# A nanobody against the helices and connecting loop of a DUF465 protein

The surface covered on the target, a DUF465 domain-containing protein, consisted of two helical stretches and the short loop between them. It mixed aromatic and aliphatic side chains with arginines and glutamates. None of the binders described here was made or assayed, so all structures and effects on binding are predictions.

Target sequence: MDTIEAKKNLEIYKRNLSRLEDYNHLFSGHIFKTECFREEKILRTRIENLENALAKEAKRNKSAAMR

Starting nanobody sequence: EVQLVESGGGLVQPGGSLRLSCAASGRTFSTNDMAWYRQAPGKGRELVAGIFSNGDTFYADSVKGRFTISRDNAKNTLYLQMNSLRPEDTAVYYCAATDPRVRPGILPFILGELYWGQGTLVTVSS

Backbone model:
């Protein structure tokens, strides 16, 4: 895994999630809000997956260094 | 490629009305979701209202009940009827359209990944 690219993508996903939450709060329309919630869920899953992968990578590096 | 040309901007007193138009060319208009954005001096561009290709609409809470978005697919034209105008509505208004081949759904409106017009100035002042 390219950790520089992964951290860059994580910041993009977090920024996009924040924008979606702001729009969902400030706009009317059932279809619009339903689409916002769907996209928020997708981004939260991507963020969680990237954070878990980066945490795994950090643990592997720490274990190797203790040898 | 899509070209979007806005018109109908001008100077209007508070409480007045304006109707903005956006002529679209170069692509199938009826399949694109469309929206109006605005940018006040010194501020970022903000979404005002949108209309999906199926005709469903959405509005920023700040304009709901005063603005009405509509489209005429026969004329390839998007409209924004603005009533009860306030000084805080002063901005350059932009027409925008999605490209459903690039990204379906509402993310293009959030990310600004849209075809844009050049803008039309609306000034609301006494």
């Amino acid at each position: 895994m390219d950790t520089i690219e992964a951290k860059k993508n994580l910041e993009i996903y977090k920024r996009n999630l924040s924008r979606l939450e702001d729009y969902n709060h400030l706009f009317s329309g059932h279809i619009f809000k339903t689409e916002c919630f769907r996209e928020e869920k997708i981004l939260r899953t991507r963020i969680e997956n990237l954070e878990n992968a980066l945490a795994k990578e950090a643990k592997r590096n720490k274990s190797a260094a203790m040898r | 490629e899509v070209q979007l040309v806005e018109s109908g901007g001008g100077l209007v007193q508070p409480g007045g009305s304006l109707r903005l138009s956006c002529a679209a060319s170069g692509r199938t208009f009826s399949t694109n979701d469309m929206a109006w954005y605005r940018q006040a001096p010194g501020k970022g561009r903000e979404l005002v209202a949108g209309i999906f290709s199926n005709g469903d609409t959405f509005y920023a809470d700040s304009v709901k009940g005063r603005f009405t978005i509509s489209r005429d697919n026969a004329k390839n034209t998007l409209y924004l009827q603005m009533n009860s105008l306030r000084p805080e509505d002063t901005a350059v208004y932009y027409c925008a359209a999605t490209d459903p081949r690039v990204r379906p759904g509402i993310l293009p409106f959030i990310l600004g990944e849209l075809y844009w017009g050049q803008g039309t100035l609306v000034t609301v002042s006494s």

Residues are numbered sequentially along each chain, without an antibody numbering scheme. In the starting model, the binder's framework residues L47, A60, D61 and K64 covered target Y23 and L26 through S28. In CDR2, binder F52, D56 and F58 gathered around target F27, I31 and F32. In CDR3, binder I106, L107 and I110 spanned the helices, from target R19, L20 and Y23 to E35, C36 and E39.

Each design was built on the incumbent, the best design up to that point, and compared with it.

## CDR2 and the target loop

Design 1 made the change Y59K and came out ahead in the prediction. Binder residue 59 formed a backbone-to-backbone hydrogen bond with target S28 both before and after, while binder K64 lost its packing against that serine. These contacts did not explain the gain. K59 was carried forward.

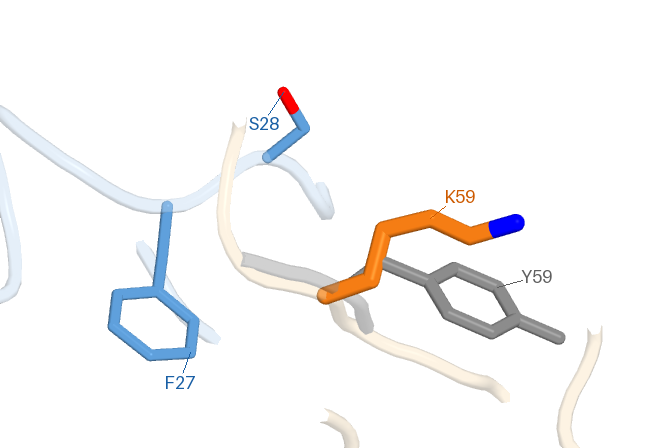
Y59K beside target F27 and S28, with the old side chain in gray, the new one in orange and target residues in blue. These views use one predicted model apiece and draw its polar contacts as dashes; some don't hold up in repeat predictions, and the text doesn't count them.

Design 2 combined D56M, F58L and K59S, and predicted binding was greatly reduced. In the incumbent, binder D56 had rested on target I31, binder F58 on target F27 and F32, and binder K59 had bonded to the backbone of target S28. The variant could not be placed reliably. Losing a ring beside two target phenylalanines may have mattered, but no change was isolated.

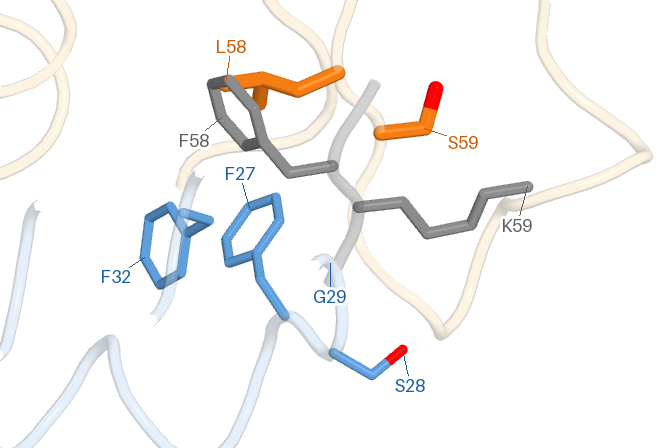
F58L and K59S with target F27, S28, G29 and F32.

With F52Y alone, design 3 left predicted binding essentially unchanged. The phenylalanine had packed against target I31 and F32, whereas the tyrosine lay against target I31 and E35 and hydrogen-bonded to the glutamate. Binder I106 also lost contact with target F32, and binder L107 with target L20. The new bond and the lost packing may have cancelled out, and the change was not kept.

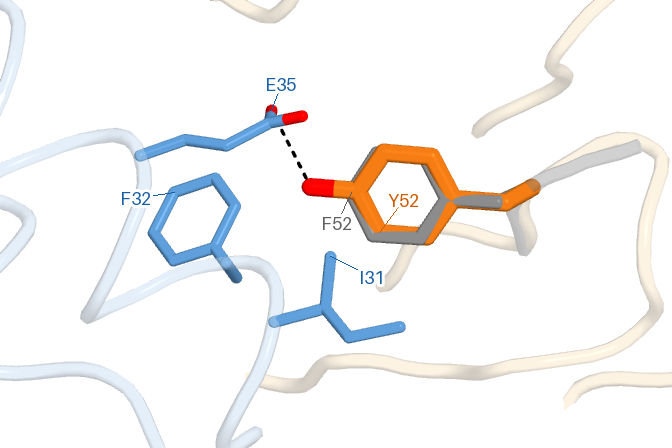
F52Y with target I31, F32 and E35.

Design 4 paired F52N with I106L and came out far behind in the prediction. Binder N52 only grazed target I31, where the ring had covered both I31 and F32. Binder L106 held on to target F32 and E35 but not C36 or E39, and binder L111 gained target N16. Thinner packing at either changed position could have caused the decline.

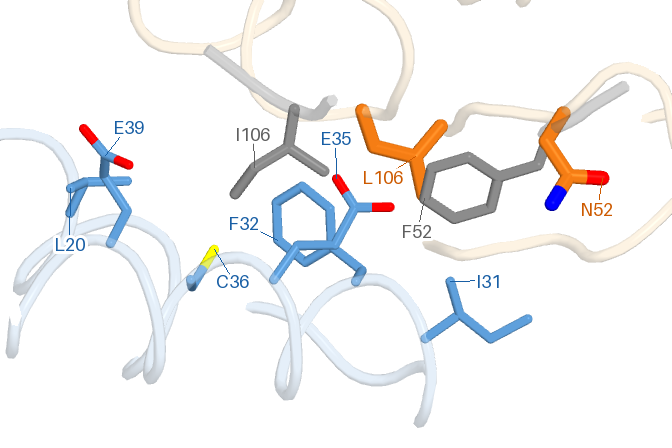
I106L and F52N among target L20, I31, F32, E35, C36 and E39.

F58P, the sole change in design 5, was predicted to be very harmful. Proline still met target F27 but no longer reached F32. Binder F52 and D56 came off target I31, and binder K59 lost its backbone bond to target S28. New contacts from binder Y37 to target Y23 and binder L107 to target E35 did not compensate. Proline probably distorted this stretch of backbone as well as removing the aromatic ring.

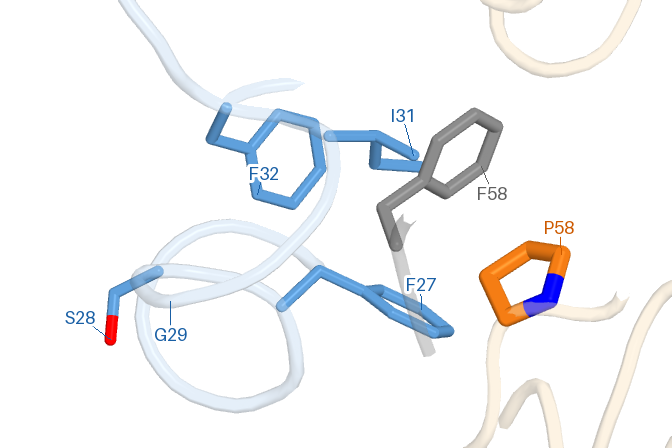
F58P with target F27, S28, G29, I31 and F32.

## CDR3 across the helices

Design 6 introduced I106H, L107H and L111F, and predicted binding improved. Binder I106 had touched target F32, E35, C36 and E39; its replacement concentrated on E39, adding a hydrogen bond. Binder residue 107 moved from packing against target L20 and E39 to covering F32, E35 and C36. It also hydrogen-bonded to the backbone of target F32 and, through its own backbone, to target E39.

Binder F111 settled against target N16, R19, L20 and E39, where leucine had only brushed N16 and R19. Elsewhere, binder D56 bonded to the backbone of target I31, and the backbone of binder I110 to target R19. Histidine can both pack and hydrogen-bond, which plausibly suited this partly polar surface, but the credit belonged to the set. All three changes entered the incumbent.

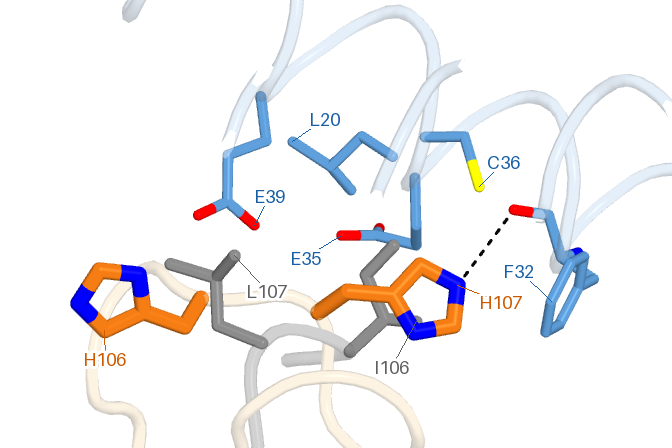
L107H and I106H with target L20, F32, E35, C36 and E39.

Design 7, carrying P104G, H107L and F111L, came out far behind in the prediction. Binder L107 retained the packing against target F32, E35 and C36 without the hydrogen bonds, and binder L111 reached only target N16 and L20. Binder residue 104 had no stable contact in either form. The result suggested that the histidine's bonds or the phenylalanine's reach mattered, although glycine might also have loosened CDR3.

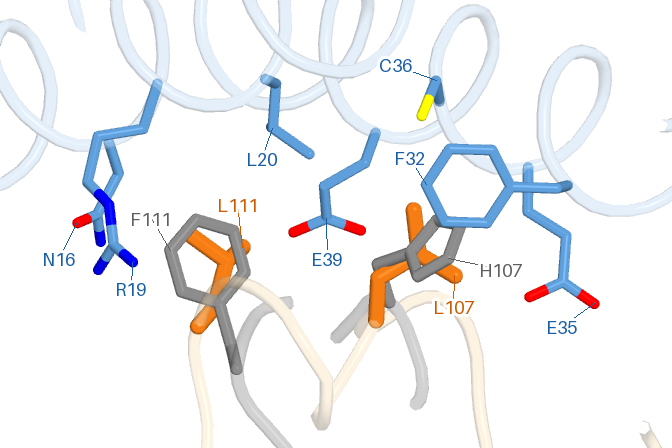
H107L and F111L with target N16, R19, L20, F32, E35, C36 and E39.

In design 8, D56E, F58I and F111W sharply reduced predicted binding. The original residues had engaged target I31, the target's F27 and F32 rings, and the patch around target L20, respectively. No dependable binding arrangement emerged, leaving the responsible change unclear.

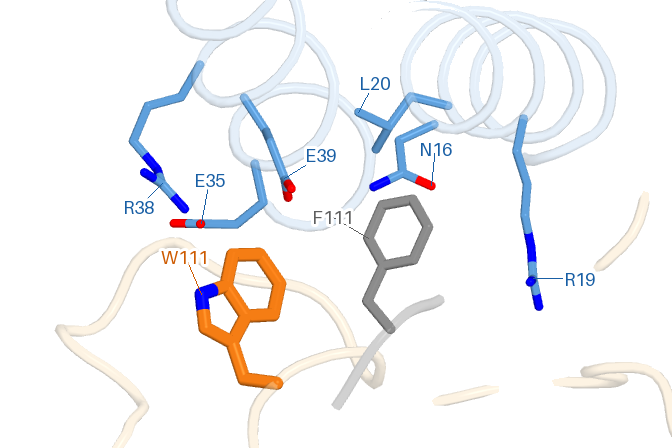
F111W overlaid on the earlier design's pose, near target N16, R19, L20, E35, R38 and E39.

Design 9 brought together F58W, K59N and H107I, a set predicted to be very harmful. It altered the binder's partners for target F27 and S28, and for F32 on both the CDR2 and CDR3 sides. Tryptophan may have been too bulky, and an isoleucine side chain cannot hydrogen-bond, but there was no trustworthy complex in which to check either idea.

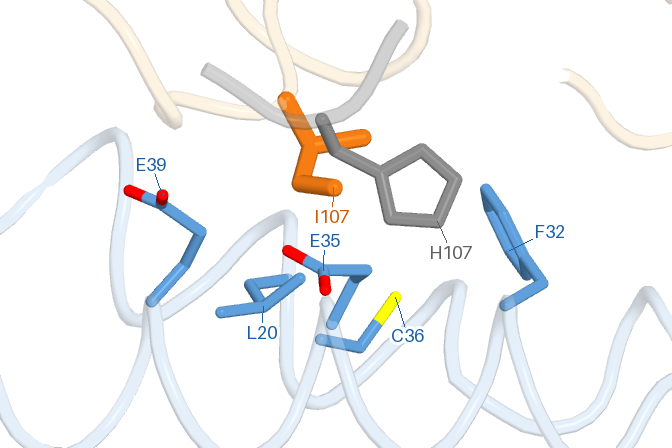
H107I with target L20, F32, E35, C36 and E39.

G105E, in design 10, was predicted to be harmless, with no clear benefit. Glycine had skimmed target R38 and E39, and glutamate made only glancing contact with E39. The position seemed peripheral enough to accept a charge. The incumbent kept G105.

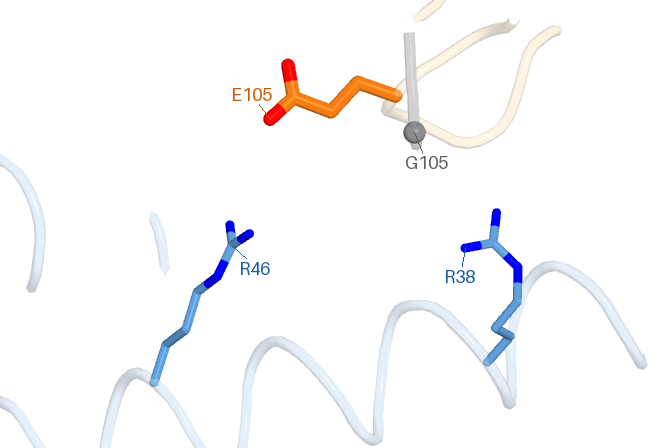
G105E with target R38 and R46.

## Around target I31, F32 and E35

Design 11 made the changes F52L, N54T and G105N, and predicted binding was much reduced. Binder N54 and G105 had hardly engaged the target, while binder F52 had sat against target I31 and F32. That made the missing ring the likeliest cause, though the variant gave no credible pose to confirm it.

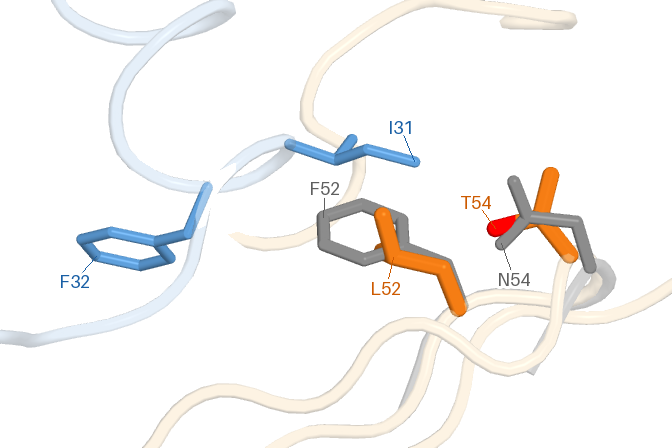
F52L and N54T overlaid on the earlier design's pose, beside target I31 and F32.

Design 12 combined F52Y with L114F and came out ahead in the prediction. This time binder Y52 added packing and a hydrogen bond to target E35 while keeping both I31 and F32. Binder residue 114 made no lasting contact before or after. Among other shifts, binder D61 regained target F27 and binder I110 regained target L20, while binder D56 lost its hydrogen bond to target I31.

Because F52Y had been neutral in design 3, the gain might have depended on the remodelled CDR3 or on an indirect effect of L114F. Both changes were carried forward.

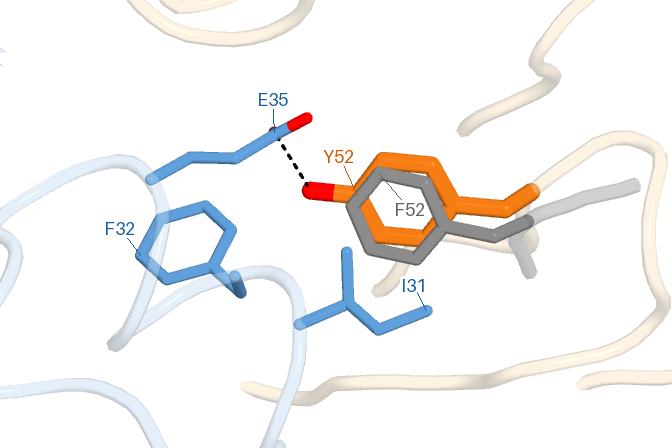
F52Y alongside target I31, F32 and E35.

## The helical face from target R19 to E39

T57L, H107M and I110P put design 13 far behind in the prediction. Binder T57 had been marginal, but binder H107 had bridged the helices. Binder I110 had nestled among target R19, L20, Y23 and F32, its backbone bonded to R19. No reliable pose was found; losing the histidine or constraining the backbone with proline could each have disrupted CDR3.

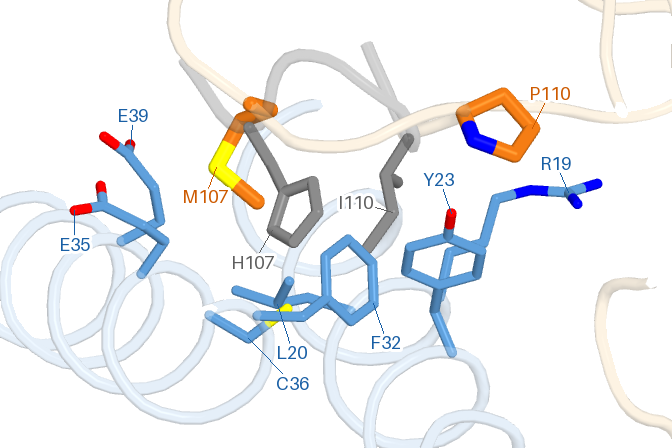
H107M and I110P with target R19, L20, Y23, F32, E35, C36 and E39.

Design 14 carried Y52E, T57A and F111Y and was predicted to be very harmful. Its placement was uncertain. A glutamate at binder position 52 would have faced target E35 with a like charge and given up aromatic packing against target I31 and F32. The added hydroxyl at binder position 111, previously against target N16, L20 and E39, could not be judged separately.

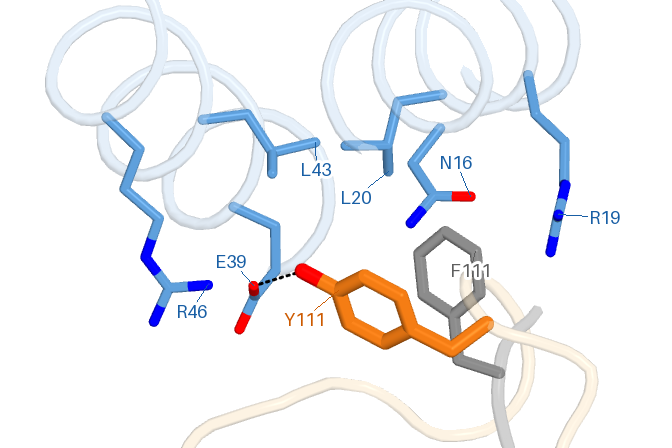
F111Y with target N16, R19, L20, E39, L43 and R46.

With Y52K, F58L and F111D, design 15 showed severely reduced predicted binding. The changes stripped away rings that had covered target F27, I31, F32 and L20, and no convincing complex remained. The aspartate may also have been repelled by target E39.

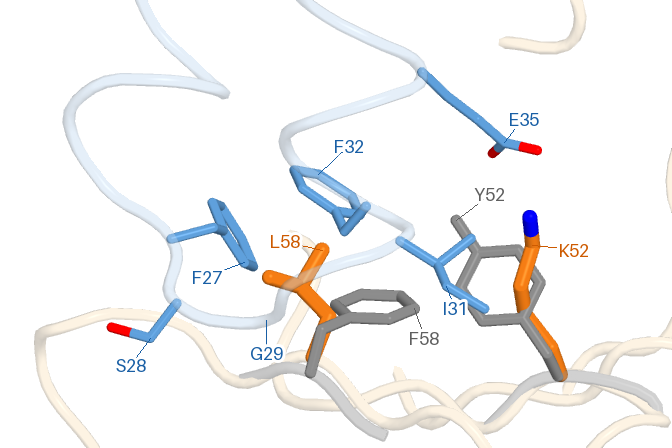
Y52K and F58L overlaid on the earlier design's pose, with target F27, S28, G29, I31, F32 and E35.

Design 16 made only I110Y and came out far behind in the prediction. Isoleucine had fitted among target R19, L20, Y23 and F32, whereas the tyrosine variant had no well-defined position on the target. The space was probably too tight for a long aromatic side chain with a polar tip.

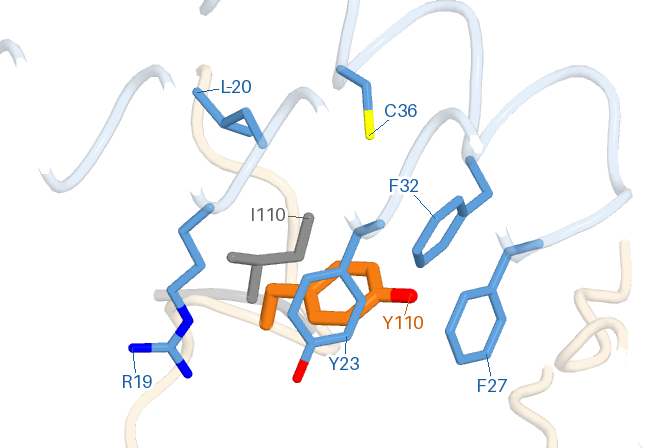
I110Y overlaid on the earlier design's pose, among target R19, L20, Y23, F27, F32 and C36.

In design 17, P108W, I110R and F111Y were together predicted to be very harmful. Binder P108 had rested on target E35, and the other two residues had shared target L20. Again the pose was unresolved. Arginine would have brought positive charge into a largely hydrophobic site beside target R19, and replacing proline may have reshaped the loop.

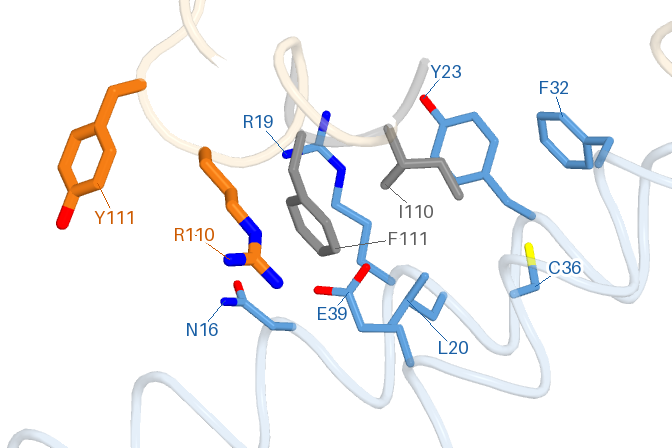
I110R and F111Y overlaid on the earlier design's pose, with target N16, R19, L20, Y23, F32, C36 and E39.

Design 18 introduced H106W, and predicted binding was about unchanged. The hydrogen bond to target E39 gave way to packing against target E39 and L43. Binder I110 lost target L20 and binder F111 lost target E39, so the exchange appeared roughly even. The incumbent kept H106.

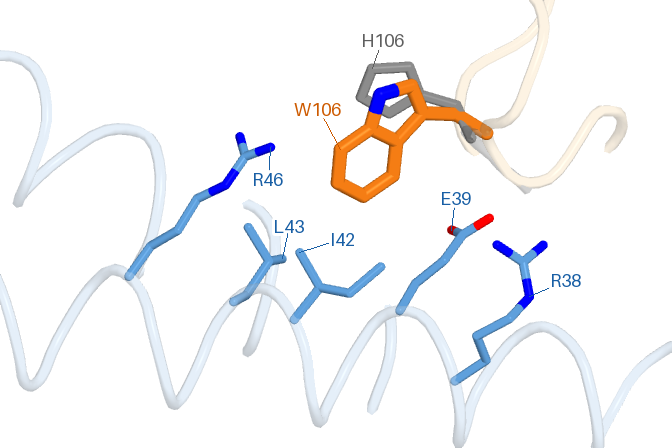
H106W with target R38, E39, I42, L43 and R46.

## The interface as a whole

The best design overall was design 12, which differed from the start by F52Y, Y59K, I106H, L107H, L111F and L114F. It came out far ahead of the starting nanobody in the prediction, with a confidently modelled interface.

Final sequence: EVQLVESGGGLVQPGGSLRLSCAASGRTFSTNDMAWYRQAPGKGRELVAGIYSNGDTFKADSVKGRFTISRDNAKNTLYLQMNSLRPEDTAVYYCAATDPRVRPGHHPFIFGEFYWGQGTLVTVSS

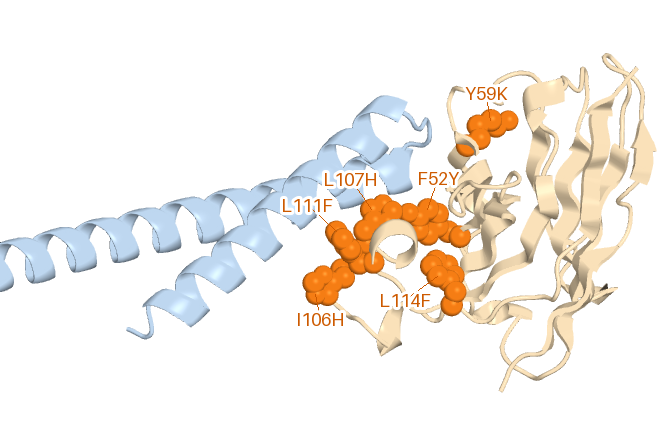
The whole final complex, with the target in pale blue, the binder in pale orange and side chains that differ from the start as orange spheres.

The predictions favored a binder that surrounded target F32, here with L47, Y52, F58, H107 and I110. In CDR2 they favored phenylalanine at 58, against target F27 and F32, and an aromatic ring at 52, where tyrosine could also bond to target E35. Binder K59 and D61 held target S28 and L26 through backbone hydrogen bonds.

In CDR3, the favored combination was histidines at 106 and 107 bonding around target E39 and F32, a compact hydrophobic isoleucine at 110, and phenylalanine at 111 over target N16 and L20. The edge was more permissive, accepting glutamate at binder position 105 or tryptophan at 106 without predicted gain.

The clearest changes to avoid were F58P and I110Y, each predicted to be very harmful alone. Nonaromatic residues at binder position 52, other replacements at 58 and 110, and departures from H107 or F111 also fared badly, but only in combinations, so their individual costs remained uncertain.